Recognition of a HicB family antitoxin by a nanobody

The target was a HicB family antitoxin from a type II toxin-antitoxin system of Pseudomonadota, possibly a single domain of the protein.

Target sequence: MFDYPVTLTPDDGSVLVTFADVPEAITFGINEEDALSKAVDALETGLSFYVDAGKPLPLASQAATGQKTVRPSALELPRLNAYQALTEQGVK

Starting nanobody: QVQLVESGGGLVQAGGSLRLSCAASGFEGPPGIQYWYRQAPGKEREWVAAVNLETGLKEYADSVKGRFTISRDNAKNTVYLQMNSLKPEDTAVYYCYVMDRGAYWGQGTQVTVSA

Here is the predicted structure of the unmutated complex.
């Protein structure tokens, strides 16, 4: 439910990581491996803006075939699940 | 204890320039990525620019590329955002943010660009 598709964009010696569903989540690195190693923290940060504002979390889009996804850490996932359930109570 | 303090905001005419500062203190060990975000009244907070303090890599939102420059003074543990060719659309509270072993936000500094 929290597997968010990522876009990796090379940019002049950098690889930018963006999330179409979570525009606030931004990170980058010297290559794909480095940039992806930072992506979990970036996603958690972007989702935290919604929690702090009392807003529903963005829904994760379907990843295209072969598109990488990123999910919150095992530490954060229970909190996000609980928050989502409270904000979507009675709705599927 | 970690603190981020923004300064340098103010009122400026369109086409003008401002330099924002984000002074960081209380960090232990290597710094992470330091970001600038902004939020206009009634709008979502949006990313503006970031610098990886270890590698020196920089990235900018498309809306500010070519106009804004992020930089750092290592001796002062301060990150700057040089804002040139300012537009009324750049009016917002600007926040610095560090993603490093936790989320740390500054208090924000108001930038107002008059037509």
């Amino acid at each position: 439910m929290f597997d968010y598709p990522v876009t990796l964009t090379p940019d002049d010696g950098s690889v930018l990581v963006t999330f179409a569903d979570v525009p606030e989540a931004i990170t980058f690195g010297i290559n794909e491996e480095d940039a992806l190693s930072k992506a979990v923290d970036a996603l958690e940060t972007g989702l935290s803006f919604y929690v702090d504002a009392g807003k529903p979390l963005p829904l994760a889009s379907q990843a295209a075939t072969g598109q990488k996804t990123v999910r919150p850490s095992a530490l954060e996932l229970p909190r996000l699940n609980a928050y989502q359930a409270l904000t979507e109570q009675g709705v599927k | 204890q970690v603190q981020l303090v923004e300064s340098g905001g103010g009122l400026v005419q369109a086409g003008g320039s401002l330099r924002l500062s984000c002074a960081a203190s209380g960090f232990e060990g290597p710094p992470g990525i330091q970001y600038w975000y902004r939020q206009a009244p009634g709008k979502e907070r949006e990313w503006v620019a970031a610098v990886n303090l270890e590698t020196g890599l920089k990235e900018y939102a498309d809306s500010v590329k070519g106009r804004f420059t992020i930089s750092r003074d290592n001796a002062k543990n301060t990150v700057y955002l040089q804002m040139n060719s300012l537009k009324p659309e750049d009016t917002a509270v600007y926040y610095c943010y560090v993603m490093d072993r936790g989320a740390y936000w500054g208090q924000g500094t108001q930038v107002t660009v008059s037509a």

The site spanned target strands bearing Asp11, Ser14, Leu16, Thr27 and Phe28, helical surface bearing Lys38, Asp41, Thr45 and Phe49, and loop residues including Glu24, Ile26 and Ile30. All structures and binding changes described here were computed, and none was measured. Each step made substitutions in the baseline, the best design up to that point, and only an improvement replaced it. Numbering is sequential along each chain and follows no antibody scheme.

Step 1. For the Y35F and N52F variant, the predicted strength of binding shrank sharply. In the baseline, Tyr35 of the binder's CDR1 lay against target Ile26 and hydrogen-bonded to its backbone, while Asn52 of CDR2 only grazed target Phe28 and Lys38. The variant had no dependable pose. Either the missing hydroxyl or the added ring could have been responsible.

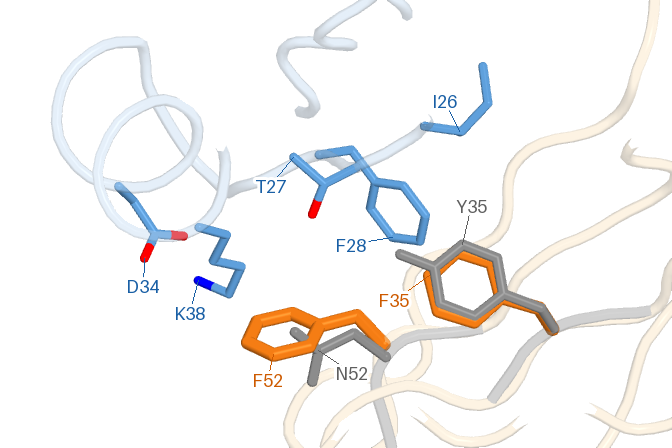
Y35F and N52F laid onto the earlier pose near target Ile26, Phe28 and Lys38, with old side chains gray, new ones orange and target residues blue. Here and below, any dashes link polar atoms that lie close in one sampled model; the discussion ignores those that don't recur across predictions.

Step 2. After Y35M and L57F, the binder was predicted to hold the target far more loosely than the baseline did. Leu57 of the binder's CDR2 had rested on target Ser14, Phe28, Gly29 and Ile30. Phenylalanine enlarged that side chain, while methionine at position 35 gave up both ring and hydroxyl. No reliable complex emerged to distinguish their effects.

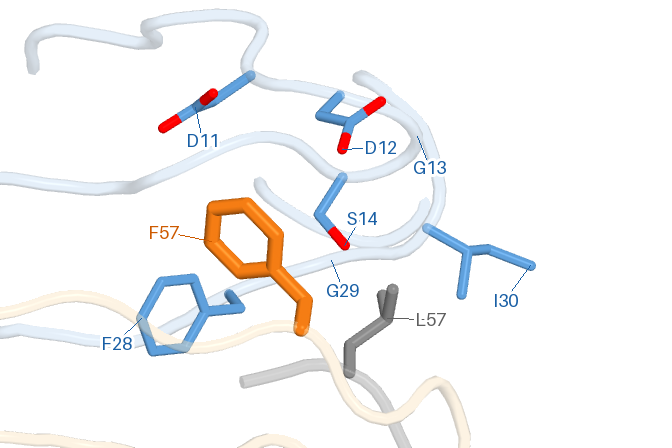
L57F beside target Ser14, Phe28, Gly29 and Ile30.

Step 3. The computed change in binding for E59L and Y97F was a large decrease. The binder's Glu59, in CDR2, had touched target Asp11, Leu16 and Phe28 and hydrogen-bonded to Ser14. Its Tyr97, in CDR3, had hydrogen-bonded to target Thr45. Although E59L removed a negative charge near Asp11, neither new side chain could form those bonds, which may explain why the pose became uncertain.

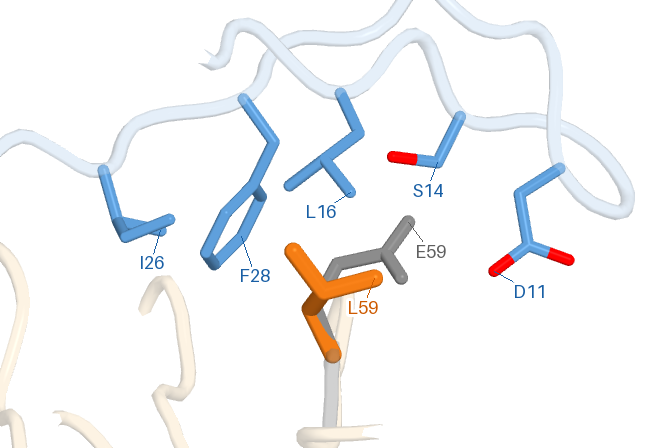
E59L laid onto the earlier pose near target Asp11, Ser14, Leu16 and Phe28.

Step 4. For the L57R and M99K variant, predicted binding weakened. The binder's Arg57 formed a salt bridge with target Asp11 and hydrogen bonds to the backbone of Asp11 and Asp12, but left Gly29 and Ile30. In CDR3, Lys99 replaced a methionine lying on target Asp41 and Ala42 and formed salt bridges with target Asp41 and Glu44. Meanwhile, the binder's Glu59 lost its bond to target Ser14, and its Tyr35 switched from target Ile26 to Thr27. The new charge pairs apparently did not repay the rearrangement.

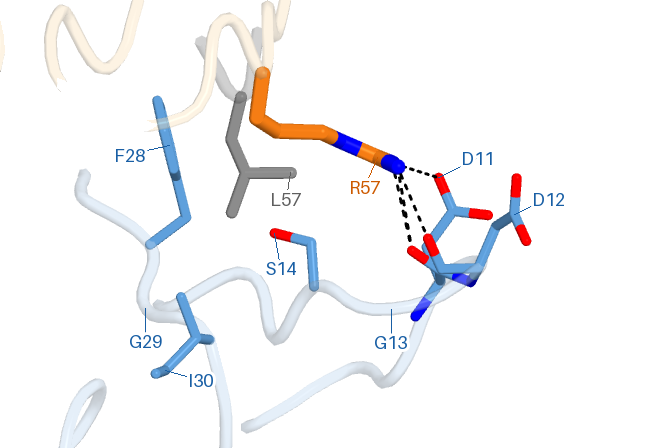
L57R beside target Asp11, Asp12, Ser14 and Phe28.

Step 5. After I33Y and A50V, the binder's predicted hold was much looser than the baseline's. The binder's Ile33, in CDR1, and Ala50, in CDR2, had both pressed against target Phe28. Enlarging both may have crowded that ring, but the variant could not be placed well enough to show this.

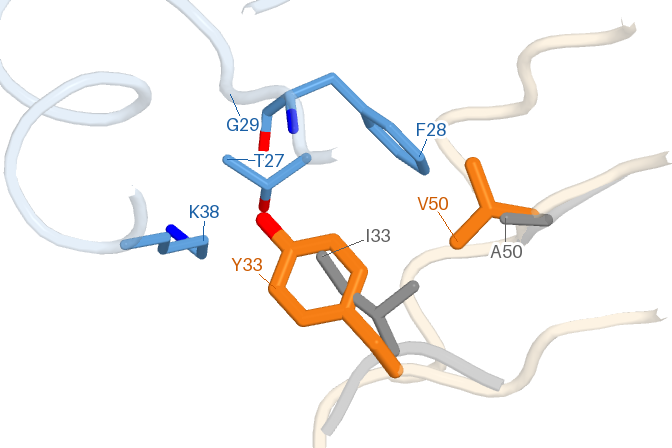
I33Y and A50V laid onto the earlier pose around target Phe28.

Step 6. The computed change in binding for N52D and Y97R was an increase. The binder's Arg97 kept the tyrosine's packing and hydrogen bond with target Thr45 and added a salt bridge to Asp41. Its Asp52 settled against target Phe28 and paired with Lys38, despite the nearby negative charge of Asp34. The binder's Tyr35 moved from target Ile26 to bond with Thr27, and its Tyr37 lost a bond to the target's Glu24 backbone. Charge complementarity plausibly outweighed these losses, though neither substitution was tested alone. Both entered the new baseline.

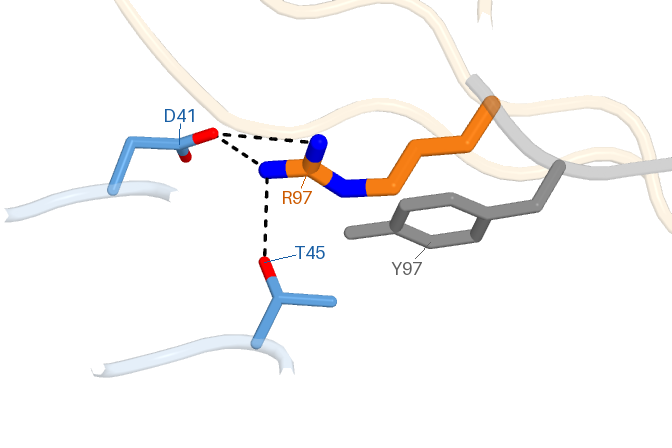
Y97R beside target Asp41 and Thr45.

Step 7. For the I33F and R97Q variant, the predicted strength of binding fell. The binder's Phe33 met target Phe28 and Lys38, as isoleucine had in the baseline. Its neutral, shorter Gln97 scarcely reached target Thr45 and made neither the hydrogen bond nor the salt bridge to Asp41. Position 97 was thus the likelier cause, and the return of bonds to the target's Glu24 and Ile26 backbone did not compensate.

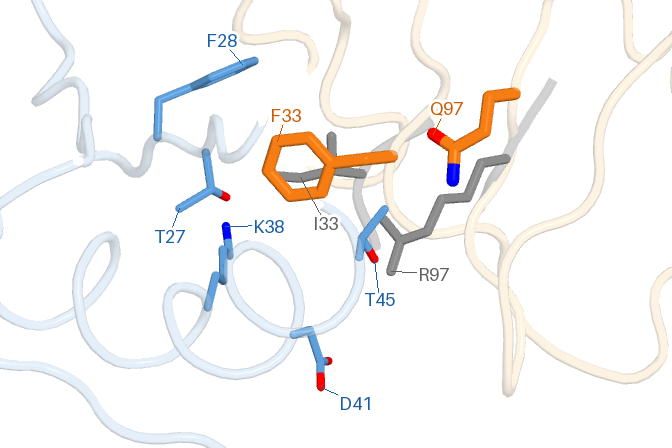
I33F and R97Q near target Phe28, Lys38, Asp41 and Thr45.

Step 8. After D52G and R97E, the binder was expected to grip far more loosely than the baseline, and no credible pose was found. Glycine removed the side chain that had paired with target Lys38. Glutamate put a negative charge where arginine had faced target Asp41, probably turning attraction into repulsion.

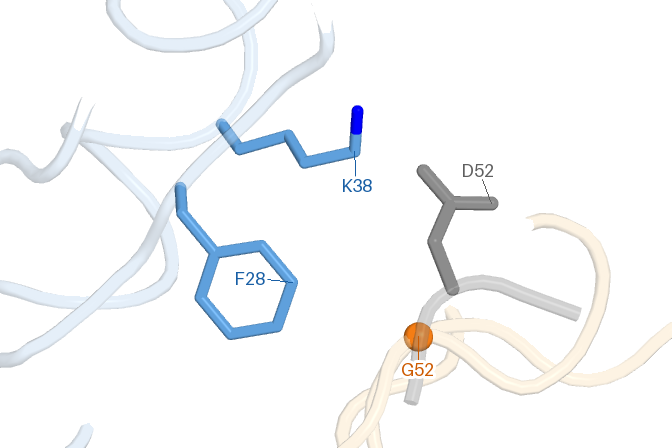
D52G near target Phe28 and Lys38.

Step 9. The computed change in binding for Y35V and A103N was a decrease. The binder's Val35 touched target Ile26 but could not keep the tyrosine's hydrogen bond to Thr27. In CDR3, Ala103 had made no lasting contact, and asparagine merely brushed Ser48 and Asp52 of the target. The pose shifted and the binder's Ile33 left target Lys38, suggesting that Tyr35 had helped to orient the binder.

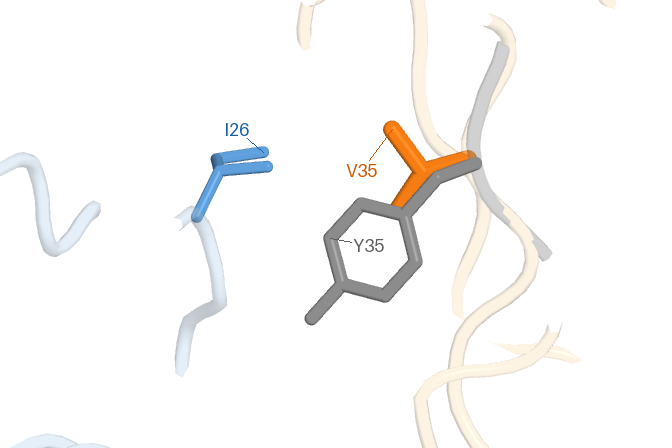
Y35V near target Ile26, with the old binder laid onto the new pose.

Step 10. For the V51A and L57Y variant, the predicted strength of binding stayed about the same. Position 51 of the binder's CDR2 hardly met target Phe28 with either side chain. Its Tyr57 kept contact with target Ser14 and Phe28, left Ile30, reached Asp11 and Asp12, and hydrogen-bonded to Asp11. The binder's Asp52, however, lost its salt bridge to target Lys38. Gains and losses may have cancelled, and neither substitution was kept.

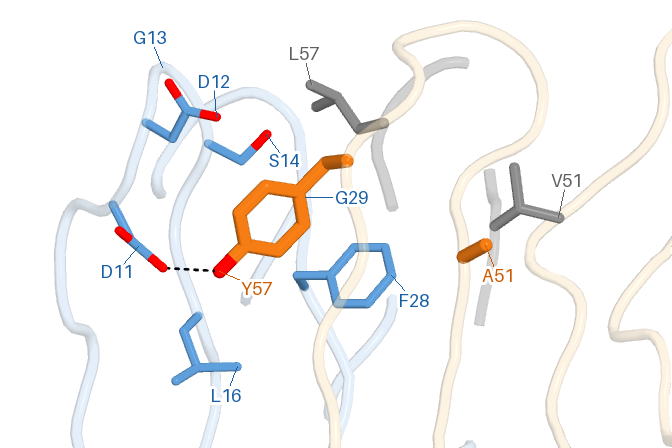
L57Y and V51A near target Asp11, Asp12, Ser14 and Phe28.

Step 11. After Y35K and A103K, the binder's modelled hold was far weaker than the baseline's, with no settled pose. Lysine replaced the ring that had bonded to target Thr27 with a flexible, charged chain, perhaps a poor neighbour for target Ile26. The second lysine occupied a position without steady contacts, and its contribution was unclear.

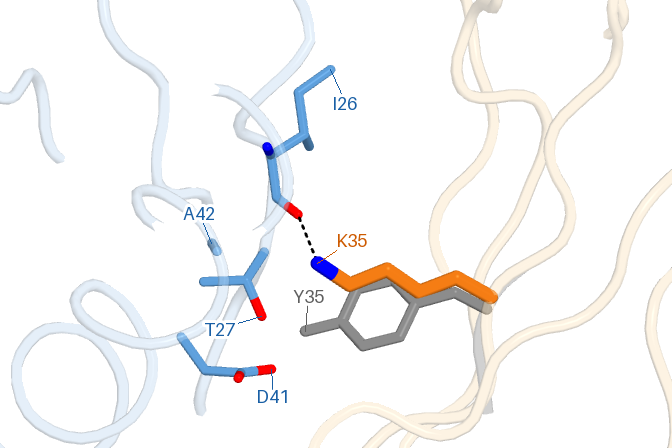
Y35K near target Ile26, Thr27, Asp41 and Ala42.

Step 12. The computed change in binding for A50L and D52T was a steep decrease. Both original side chains had lain on target Phe28. Leucine added branched bulk there, and threonine lacked the charge to pair with target Lys38. Without a trustworthy pose, neither explanation could be checked.

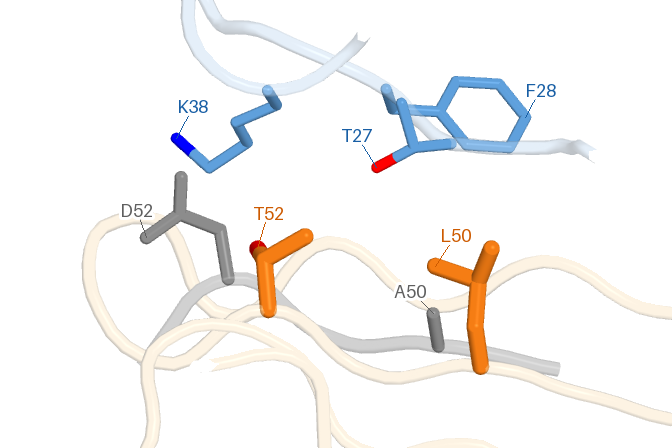
D52T and A50L near target Thr27, Phe28 and Lys38.

Step 13. For the I33S and L57P variant, predicted binding dropped greatly, and the binder's placement was uncertain. Both substitutions cut back hydrophobic side chains that had flanked target Phe28. Serine offered little surface to that ring, and proline may also have distorted the CDR2 backbone.

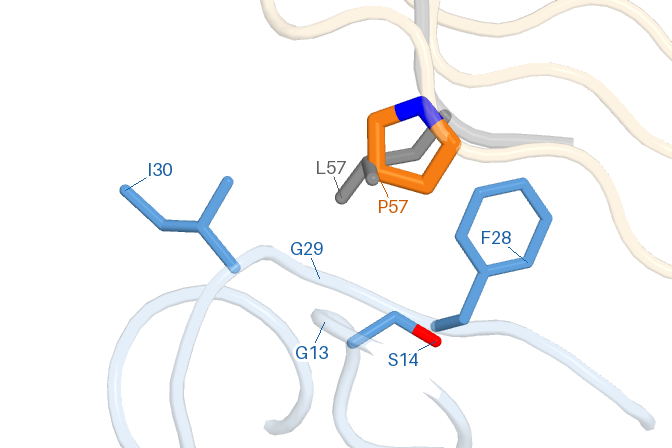
L57P laid onto the earlier pose near target Ser14, Phe28 and Ile30.

Step 14. After A50M and R97A, the binder was predicted to hold on more loosely than the baseline. Its Met50 extended the alanine's contact with target Phe28 to Ile26 and Thr27, while its Glu59 left target Leu16. Its Ala97 made no stable contact, giving up target Asp41 and Thr45. Flexible methionine thus found room, but any benefit apparently fell short of what arginine had supplied.

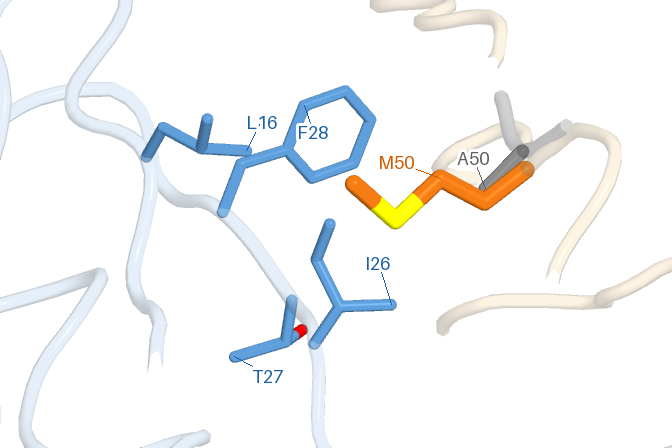
A50M beside target Leu16, Ile26, Thr27 and Phe28.

Step 15. The computed change in binding for A50V and L57F was a large decrease. The binder's Val50 still touched target Phe28. Its Phe57 lay on target Gly13, Ser14 and Phe28, but left Ile30 and had no hydroxyl to offer Asp11. Its Tyr35 bonded to the target's Ile26 backbone again instead of Thr27. These modest changes did not explain so large a loss.

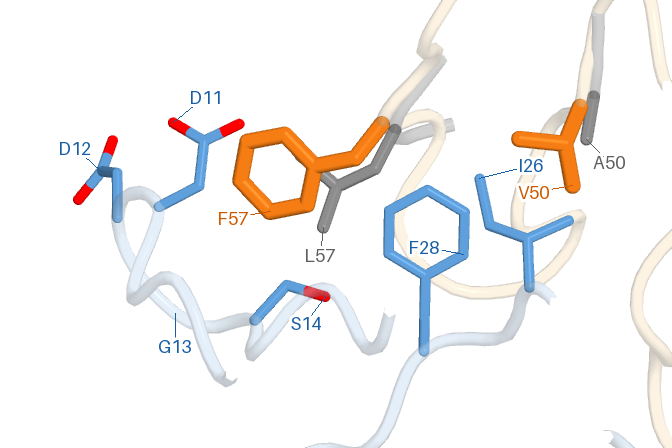
L57F and A50V near target Gly13, Ser14 and Phe28, with the old binder laid onto the new pose.

Step 16. For the L57Y and M99K variant, the predicted strength of binding grew. As in step 10, the binder's Tyr57 traded target Ile30 for Asp11 and Asp12 and hydrogen-bonded to Asp11, while its Asp52 lost the bridge to target Lys38. At position 99, methionine had touched target Lys38 and Asp41, whereas lysine touched only Asp41, without a salt bridge. A positive charge near that acid may have helped, but M99K had also accompanied a loss in step 4, and step 10 had included V51A, so the credit could not be divided. Both substitutions were kept.

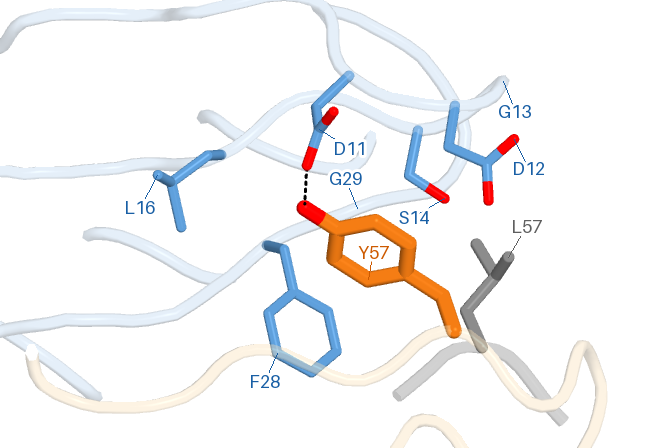
L57Y beside target Asp11, Asp12, Ser14 and Phe28.

This last baseline was the best design overall, carrying N52D, L57Y, Y97R and M99K. It was predicted to bind far better than the starting nanobody, with moderate confidence in the modelled interface.

Final nanobody: QVQLVESGGGLVQAGGSLRLSCAASGFEGPPGIQYWYRQAPGKEREWVAAVDLETGYKEYADSVKGRFTISRDNAKNTVYLQMNSLKPEDTAVYYCRVKDRGAYWGQGTQVTVSA

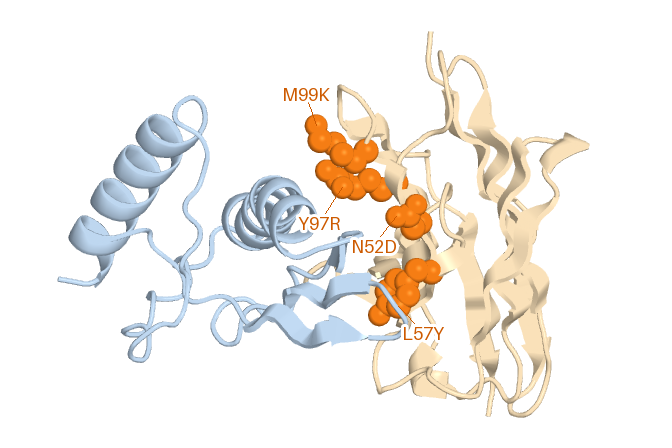
The whole final complex, with the target pale blue, the binder pale orange and side chains that differ from the start as orange spheres.

The predictions favored a binder that surrounded target Phe28 with hydrophobic Ile33, small Ala50, Asp52 and Tyr57, whose hydroxyl could reach target Asp11. Asp52 remained in the best design without its salt bridge, so that pairing appeared dispensable. At the target's helix they favored a long, positive side chain at binder position 97, with arginine engaging both Asp41 and Thr45, and allowed lysine at 99. They also favored keeping the binder's Tyr35, which bonded to target Thr27 and was never replaced without a predicted loss. The untested framework supplied further contacts, with Tyr37, Arg45 and Trp105 on target Phe49, Trp47 on target Ile26, and Glu44 paired with target Lys55.

Because substitutions came in pairs, the warnings remained inferences. The predictions disfavored larger residues at binder position 50, especially branched ones; phenylalanine, arginine or proline at 57; neutral or acidic replacements for Arg97; and exchanging hydrogen-bonding side chains for purely hydrophobic ones. Added salt bridges alone did not assure stronger predicted binding.